# A nanobody against the Syntrophoarchaeum flavoprotein FprA

The binder covered a surface of the type A flavoprotein FprA from Syntrophoarchaeum formed by an extended loop, the neighbouring C-terminal helix and small patches of strand. All structures, and every gain, loss or tie described here, were computed rather than measured.

Target sequence: MTKVLVVYYSRTKNTERMAEAIAEGVESAGSEAILKSVYSVNNDDVLAADAIIAGTPTQNKRVPSKMMSFINGLNDLELDGKLGASFGSYGWSGEAVGILNSELEKIGIKLAGKGLRIKRTPKDKDLDRCRELGRTVVEAAS

Starting nanobody: EVQLVESGGGVVQPGGSLRLSCVASRITVEDSTIAWYRQTPGNQRDWLATILLGGDTAYADSVKGRFTVSRDNAKNTVYLQMNSLRPEDTALYYCRDVDTTYWGQGTLVTVSS

Predicted starting complex, target first:
């Protein structure tokens, strides 16, 4: 059974709601979703996962430092060949998702897409897109 | 606005082969994750195959070994090569950029003797 880690940083509920919907999509596609905040995730969670979906809001056109610390810590792990994706909410410009994708790729993680950005509070349509992202990752990890 | 146009469908005998095309506009297939799906009347779309940004591929168990996804960056086109076709492969076939919500009209494949 494919295991998918959904790891997020969230200051409001916006990115957290996206992460929850992504995990629903993973499970609807028949895989196990491991949903963790950056404060609770550990290396065993990462190593056990076939795919890693990382999510963050954009802060000052950057990835928040707690999420960036998590990503930098991945360089200590053997992750070649794992599948990855990124997501997040934003208020203004939304650069963090693209930065996450670039960092995952540098580590050797294969990207499932360009990342999912949602402006401000996710609506029902946005949450459906999050569920679709979860399904897409499960499919691509097969 | 992103558009993906499916073509190449037709009628083929069991055991036959068919090559579907997915021509993209307003995106570059080289930088996109493109997936193929099929749908029979009254059912949900079934995922078949994906080609990732980096060119790696994944397949549903039902088509693994029979279908091959590939791309031609110069023509901005993704292909689905379908071999050893069976009557249960009869469906409407779609391609999709996974980063969008766009669905084309599809291309019909009929496998019958």
């Amino acid at each position: 059974m494919t295991k998918v880690l959904v790891v997020y940083y969230s200051r409001t509920k916006n990115t957290e709601r996206m992460a929850e919907a992504i995990a629903e999509g993973v499970e609807s596609a028949g895989s196990e979703a491991i949903l963790k905040s950056v404060y609770s995730v550990n290396n065993d969670d990462v190593l056990a996962a076939d795919a890693i979906i990382a999510g963050t809001p954009t802060q000052n056109k950057r990835v928040p430092s707690k999420m960036m610390s998590f990503i930098n810590g991945l360089n200590d792990l053997e992750l070649d060949g794992k599948l990855g994706a990124s997501f997040g909410s934003y208020g203004w410009s939304g650069e963090a998702v693209g930065i996450l994708n670039s960092e995952l790729e540098k580590i050797g993680i294969k990207l499932a897409g360009k990342g999912l950005r949602i402006k401000r509070t996710p609506k029902d349509k946005d949450l459906d897109r999050c569920r679709e992202l979860g399904r897409t990752v499960v499919e691509a990890a097969s | 606005e992103v558009q993906l146009v499916e073509s190449g469908g037709g009628v083929v005998q069991p055991g036959g082969s068919l090559r579907l095309s997915c021509v993209a506009s307003r995106i570059t297939v080289e930088d996109s994750t493109i997936a193929w799906y099929r749908q029979t009347p009254g059912n949900q779309r079934d995922w078949l195959a994906t080609i990732l940004l980096g060119g790696d591929t994944a397949y549903a168990d039902s088509v693994k070994g029979r279908f091959t996804v590939s791309r031609d960056n110069a023509k901005n086109t993704v292909y689905l090569q379908m071999n050893s076709l069976r009557p249960e492969d009869t469906a409407l076939y779609y391609c999709r950029d996974v980063d969008t919500t766009y669905w084309g009209q599809g291309t019909l494949v009929t496998v019958s003797s």

Numbering is sequential along each chain rather than by an antibody scheme. Each step changed the parent, the best design up to that point.

## The target's loop and helix end

The first step changed aspartate 56 to histidine in CDR2, and the binder was predicted to bind far more weakly than the parent. A salt bridge to target Lys110 gave way to a hydrogen bond and packing, and binder Leu52 left target Leu83. Losing the charge pair probably contributed.

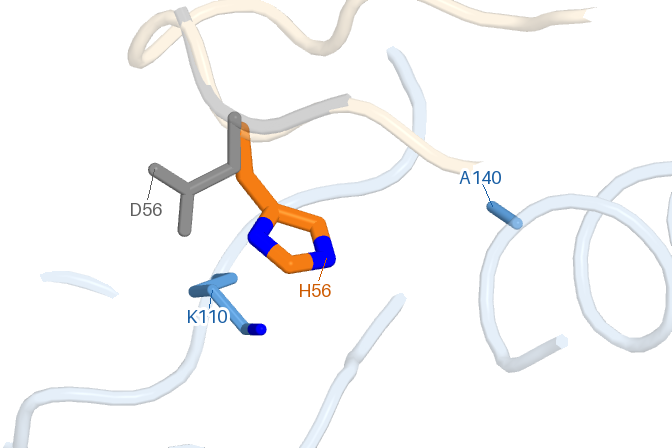
Aspartate 56 to histidine near target Lys110 and Ala140, with the old side chain gray, the new one orange and target residues blue. Only one of the repeated predictions is pictured each time, with dashes for its possible hydrogen bonds; only those that persist from model to model count as bonds in the text.

For aspartate 99 to isoleucine in CDR3, the affinity estimate was a steep decline. The aspartate had hydrogen-bonded to the backbone of target Lys114, which a hydrocarbon side chain cannot do. The variant could not be placed reliably.

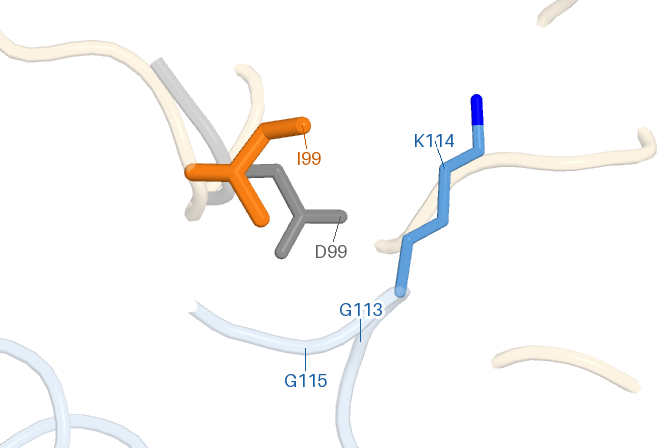
Aspartate 99 to isoleucine, overlaid on the parent's pose beside target Gly113, Lys114 and Gly115.

Modelled binding after glycine 55 to aspartate and aspartate 56 to histidine deteriorated sharply. His56 merely rested against target Lys110, and binder Leu53 lost target Gly113. Asp55 found no lasting partner, so moving the negative charge along CDR2 did not restore the salt bridge.

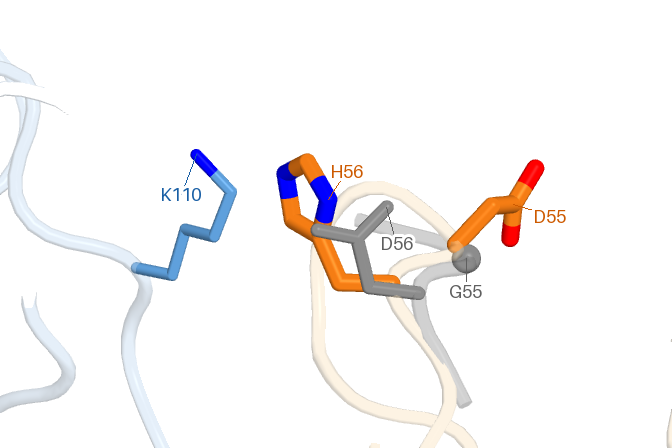
Glycine 55 to aspartate and aspartate 56 to histidine, with target Lys110.

With alanine 58 to leucine in CDR2, binding was expected to fall greatly. The alanine had sat against target Ala140, and the variant had no dependable placement, suggesting too little room for leucine.

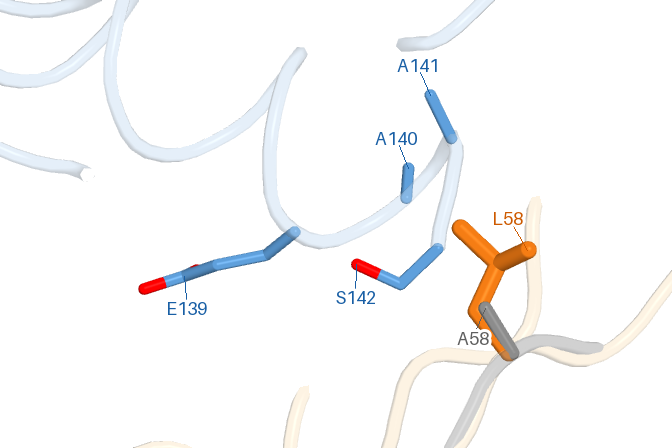
Alanine 58 to leucine, overlaid on the parent's pose near target Glu139 to Ser142.

The next step combined aspartate 31 to glutamate and threonine 33 to glycine in CDR1 with aspartate 56 to histidine. This binder was predicted to bind more strongly and became the parent. Position 31 still only grazed target Lys114, and Gly33 gave up threonine's hydrogen bond to the target Ala112 backbone. His56 lay against target Lys110 and now hydrogen-bonded to the target Ala140 backbone, while binder Tyr37 and Arg96 gained hydrogen bonds to the helix. Since histidine alone had been harmful, the CDR1 changes evidently mattered, perhaps by letting the binder settle differently.

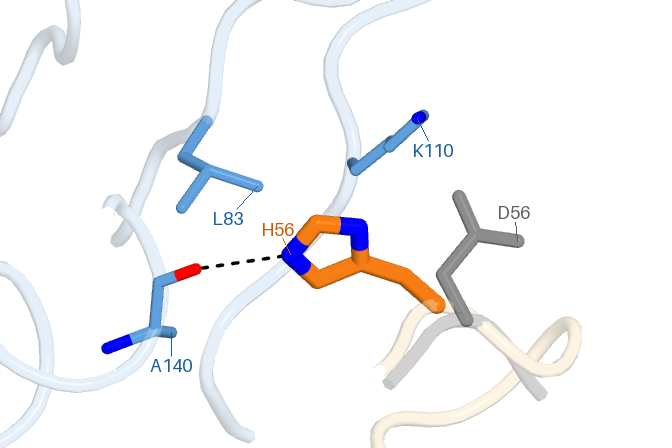
Aspartate 56 to histidine with target Leu83, Lys110 and Ala140.

## CDR3 between loop and helix

For aspartate 99 to glutamate with threonine 101 to isoleucine, the affinity estimate was an improvement, and both were carried forward. The longer Glu99 hydrogen-bonded to the backbone of target Gly115 as well as Lys114. Where threonine had brushed target Arg129, Ile101 lay across target Lys125, Asp128, Arg129 and Glu132, whose side-chain carbons can accommodate a nonpolar group. Binder Gly33 and Leu53 also formed backbone hydrogen bonds with target Ala112 and Leu111, respectively. Neither change was tested alone.

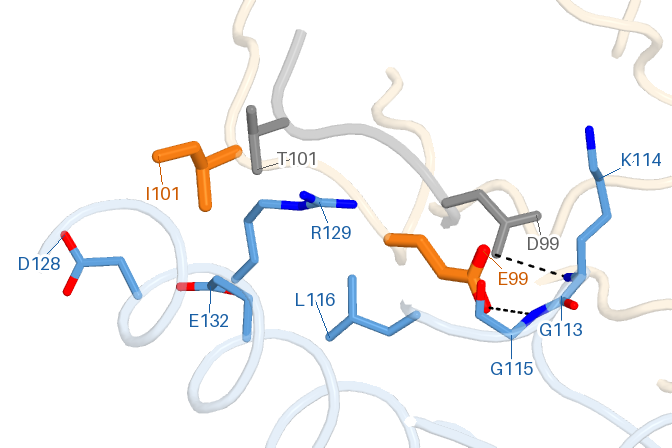
Aspartate 99 to glutamate and threonine 101 to isoleucine, with target Gly113 to Leu116, Asp128, Arg129 and Glu132.

## CDR2 and its target patch

Computed binding after leucine 52 to tryptophan and tyrosine 59 to histidine remained comparable, and the parent was kept. Trp52 extended beyond leucine's partners, target Ala112 and Ala140, to residues including Leu83, Leu111 and Val137. His59 lost a faint contact with target Ser142. The wider packing brought no net gain.

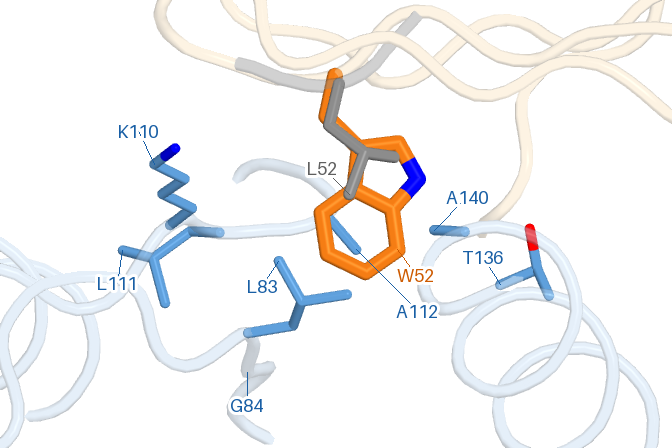
Leucine 52 to tryptophan among target Leu83, Leu111, Ala112, Thr136 and Ala140.

Once threonine 50 to isoleucine and leucine 53 to tryptophan were introduced, binding was expected to decrease. Ile50 newly touched target Ala140, while Trp53 kept leucine's contacts and added target Glu105 and Lys114. The contacts did not explain the loss.

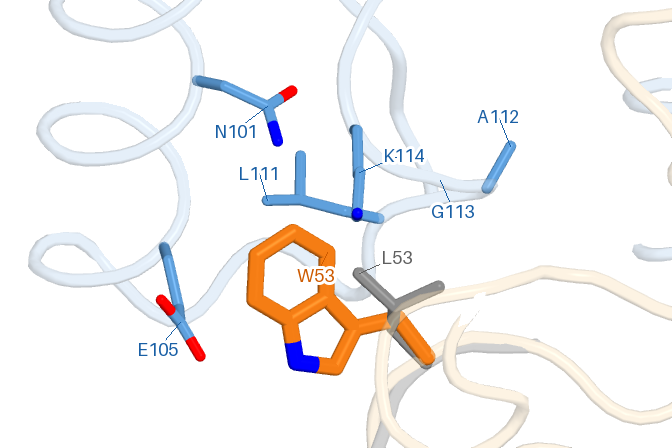
Leucine 53 to tryptophan beside target Glu105 and Leu111 to Lys114.

Threonine 50 to lysine gave a binder predicted to bind far more weakly. The threonine had had no persistent partner, yet the variant could not be positioned with confidence. A long, charged side chain may have fitted poorly against the helix.

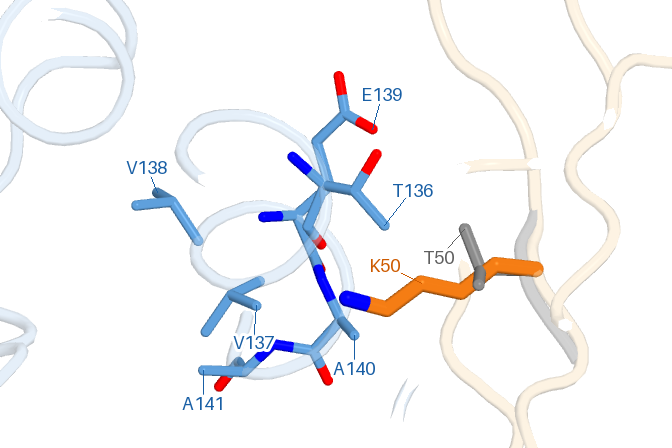
Threonine 50 to lysine, overlaid on the parent's pose near target Thr136 to Ala141.

For leucine 52 to tyrosine, leucine 53 to methionine and isoleucine 101 to valine together, the affinity estimate was a large decline. These changes altered packing against both the target's loop and its helix. No reliable complex emerged, and no single cause could be assigned.

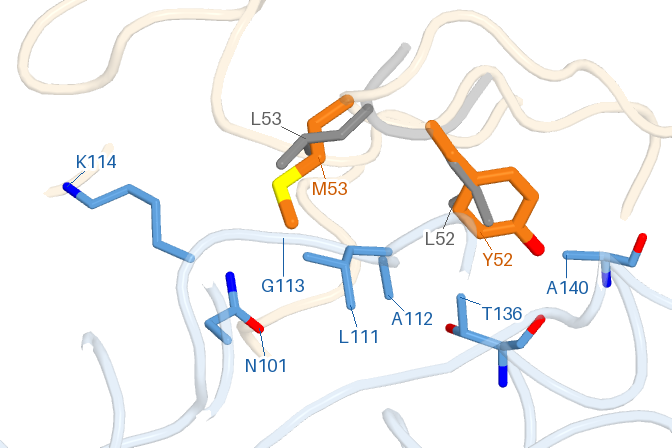
Leucine 52 to tyrosine and leucine 53 to methionine, overlaid on the parent's pose near target Leu111 to Lys114 and Ala140.

Modelled binding after leucine 53 to isoleucine and valine 98 to proline deteriorated greatly. Ile53 kept target Gly113 but lost the backbone hydrogen bond to Leu111. Pro98, in CDR3, kept target Thr136 but lost Ala112, and binder Gly33 lost its bond to that alanine too. Isoleucine's branching or proline's rigidity may have disturbed the backbone pairing.

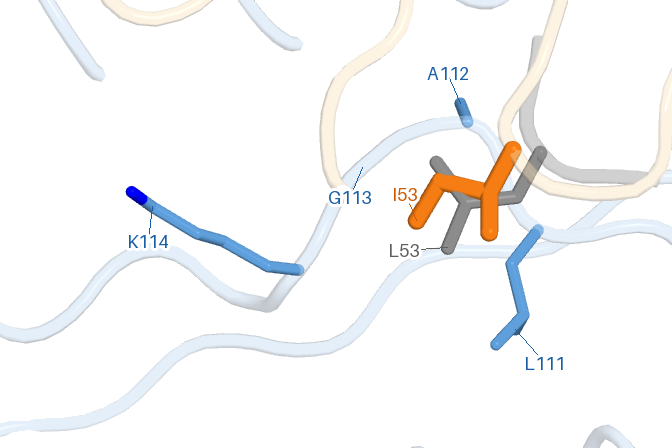
Leucine 53 to isoleucine beside target Leu111 to Lys114.

## The edges of the site

With threonine 100 to aspartate in CDR3, binding was expected to stay level, and the parent stood. Both side chains only skimmed target Arg129, so the added charge formed no salt bridge.

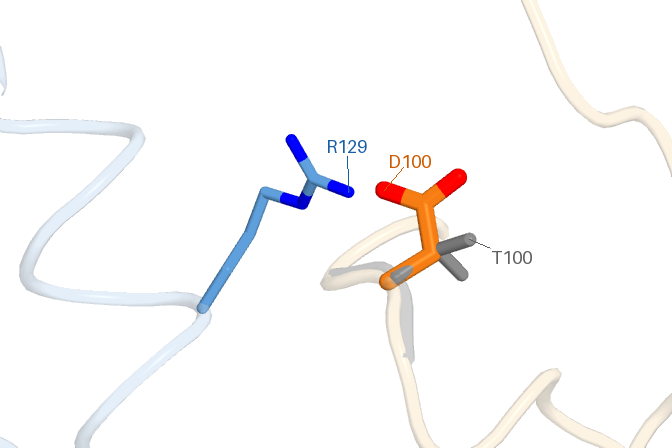
Threonine 100 to aspartate near target Arg129.

Serine 32 to leucine in CDR1, with isoleucine 101 to tyrosine, gave a binder predicted to bind much more weakly. Leu32 lost serine's light contact with target Ala112, and binder Gly33 lost its backbone bond there. Tyr101 stayed on the helix but no longer reached target Lys125. Either bulkier residue could have been responsible.

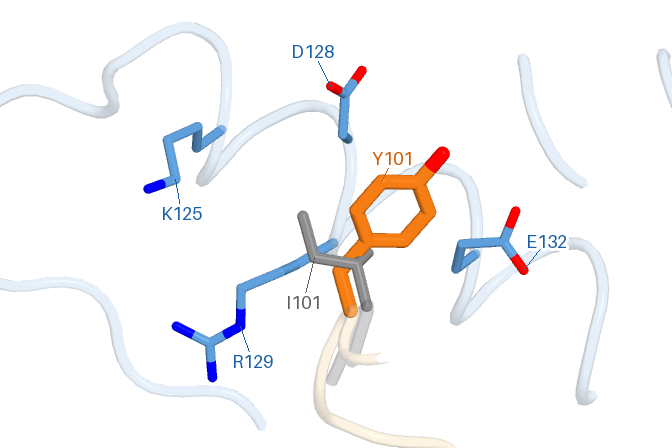
Isoleucine 101 to tyrosine with target Lys125, Asp128, Arg129 and Glu132.

For leucine 52 to methionine with tyrosine 59 to tryptophan, the affinity estimate showed no real departure from the parent, which was retained. Met52 traded target Ala140 for Leu83 and Leu111, and Trp59 made no sustained contact. Binder Tyr37 regained a hydrogen bond to target Glu139 while Gly33 lost its backbone bond, so gains and losses may have cancelled.

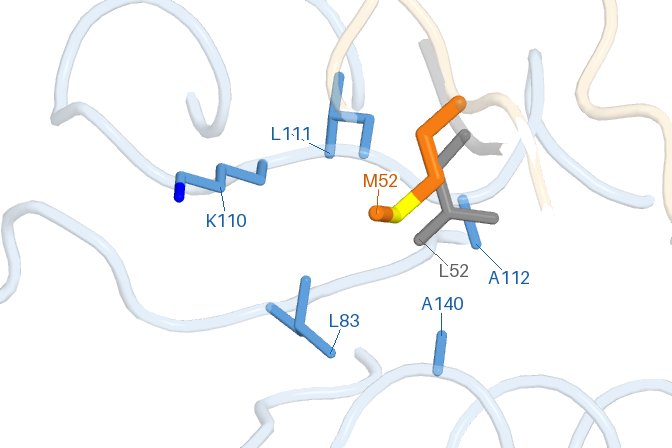
Leucine 52 to methionine among target Leu83, Lys110, Leu111, Ala112 and Ala140.

## The helix face and loop backbone

Computed binding after arginine 96 to lysine in CDR3 improved, and this variant became the parent. Lysine kept the salt bridge to target Glu132 and added packing against it, but lost arginine's hydrogen bond to target Thr136. Binder Glu31 gained a salt bridge to target Lys114, and binder Tyr37 bonded to target Glu139. The slimmer side chain may have allowed a better fit overall.

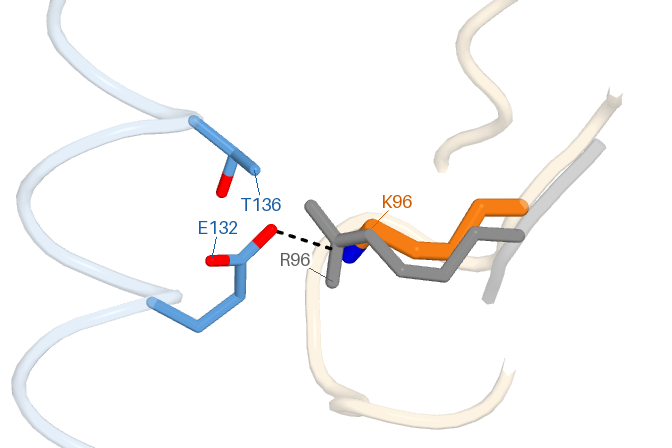
Arginine 96 to lysine with target Glu132 and Thr136.

Once glycine 33 to lysine, leucine 52 to proline and leucine 53 to glycine were combined, binding was expected to drop steeply. No trustworthy placement was found. The changes stripped away nonpolar packing and altered both residues that paired with the backbone of target Leu111 and Ala112, a likely source of disruption.

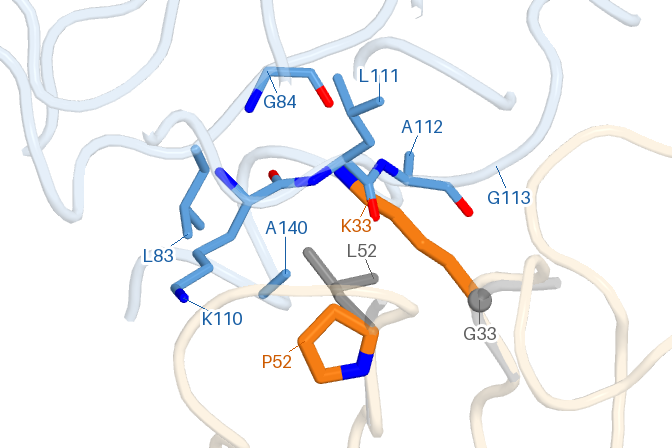
Leucine 52 to proline and glycine 33 to lysine, overlaid on the parent's pose near target Leu83, Lys110 to Gly113 and Ala140.

## What the target asks of a binder

The best design carried Glu31, Gly33, His56, Lys96, Glu99 and Ile101. It had a confidently modelled interface and was predicted to bind far more strongly than the starting nanobody.

Its sequence: EVQLVESGGGVVQPGGSLRLSCVASRITVEESGIAWYRQTPGNQRDWLATILLGGHTAYADSVKGRFTVSRDNAKNTVYLQMNSLRPEDTALYYCKDVETIYWGQGTLVTVSS

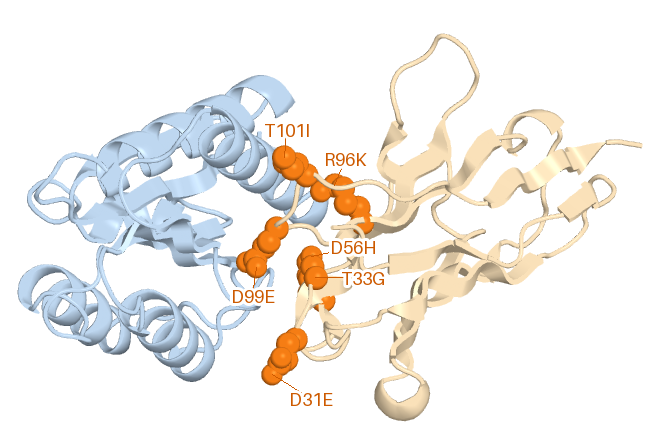
The whole final complex, with the target pale blue, the binder pale orange and side chains that differ from the start as orange spheres.

The predictions favored a binder that gripped the backbone of the target's loop from Leu111 to Gly115, using the main chain of Gly33 and Leu53 and an acidic side chain at 99. On the target's helix, they favored lysine at 96 against Glu132, isoleucine at 101 across Lys125 to Glu132, valine at 98 against Thr136, and framework Tyr37 and Trp47 at Glu139. Glutamate at 31 paired with target Lys114. Binder position 52 accepted leucine, methionine or tryptophan, and positions 59 and 100 appeared tolerant.

The predictions argued against isoleucine at 99, leucine at 58, lysine at 50, and histidine at 56 without the accompanying CDR1 changes. Every combination that replaced binder Leu53 or Ile101 also fared worse, though none isolated those residues. Larger side chains with more contacts did not reliably improve predicted binding.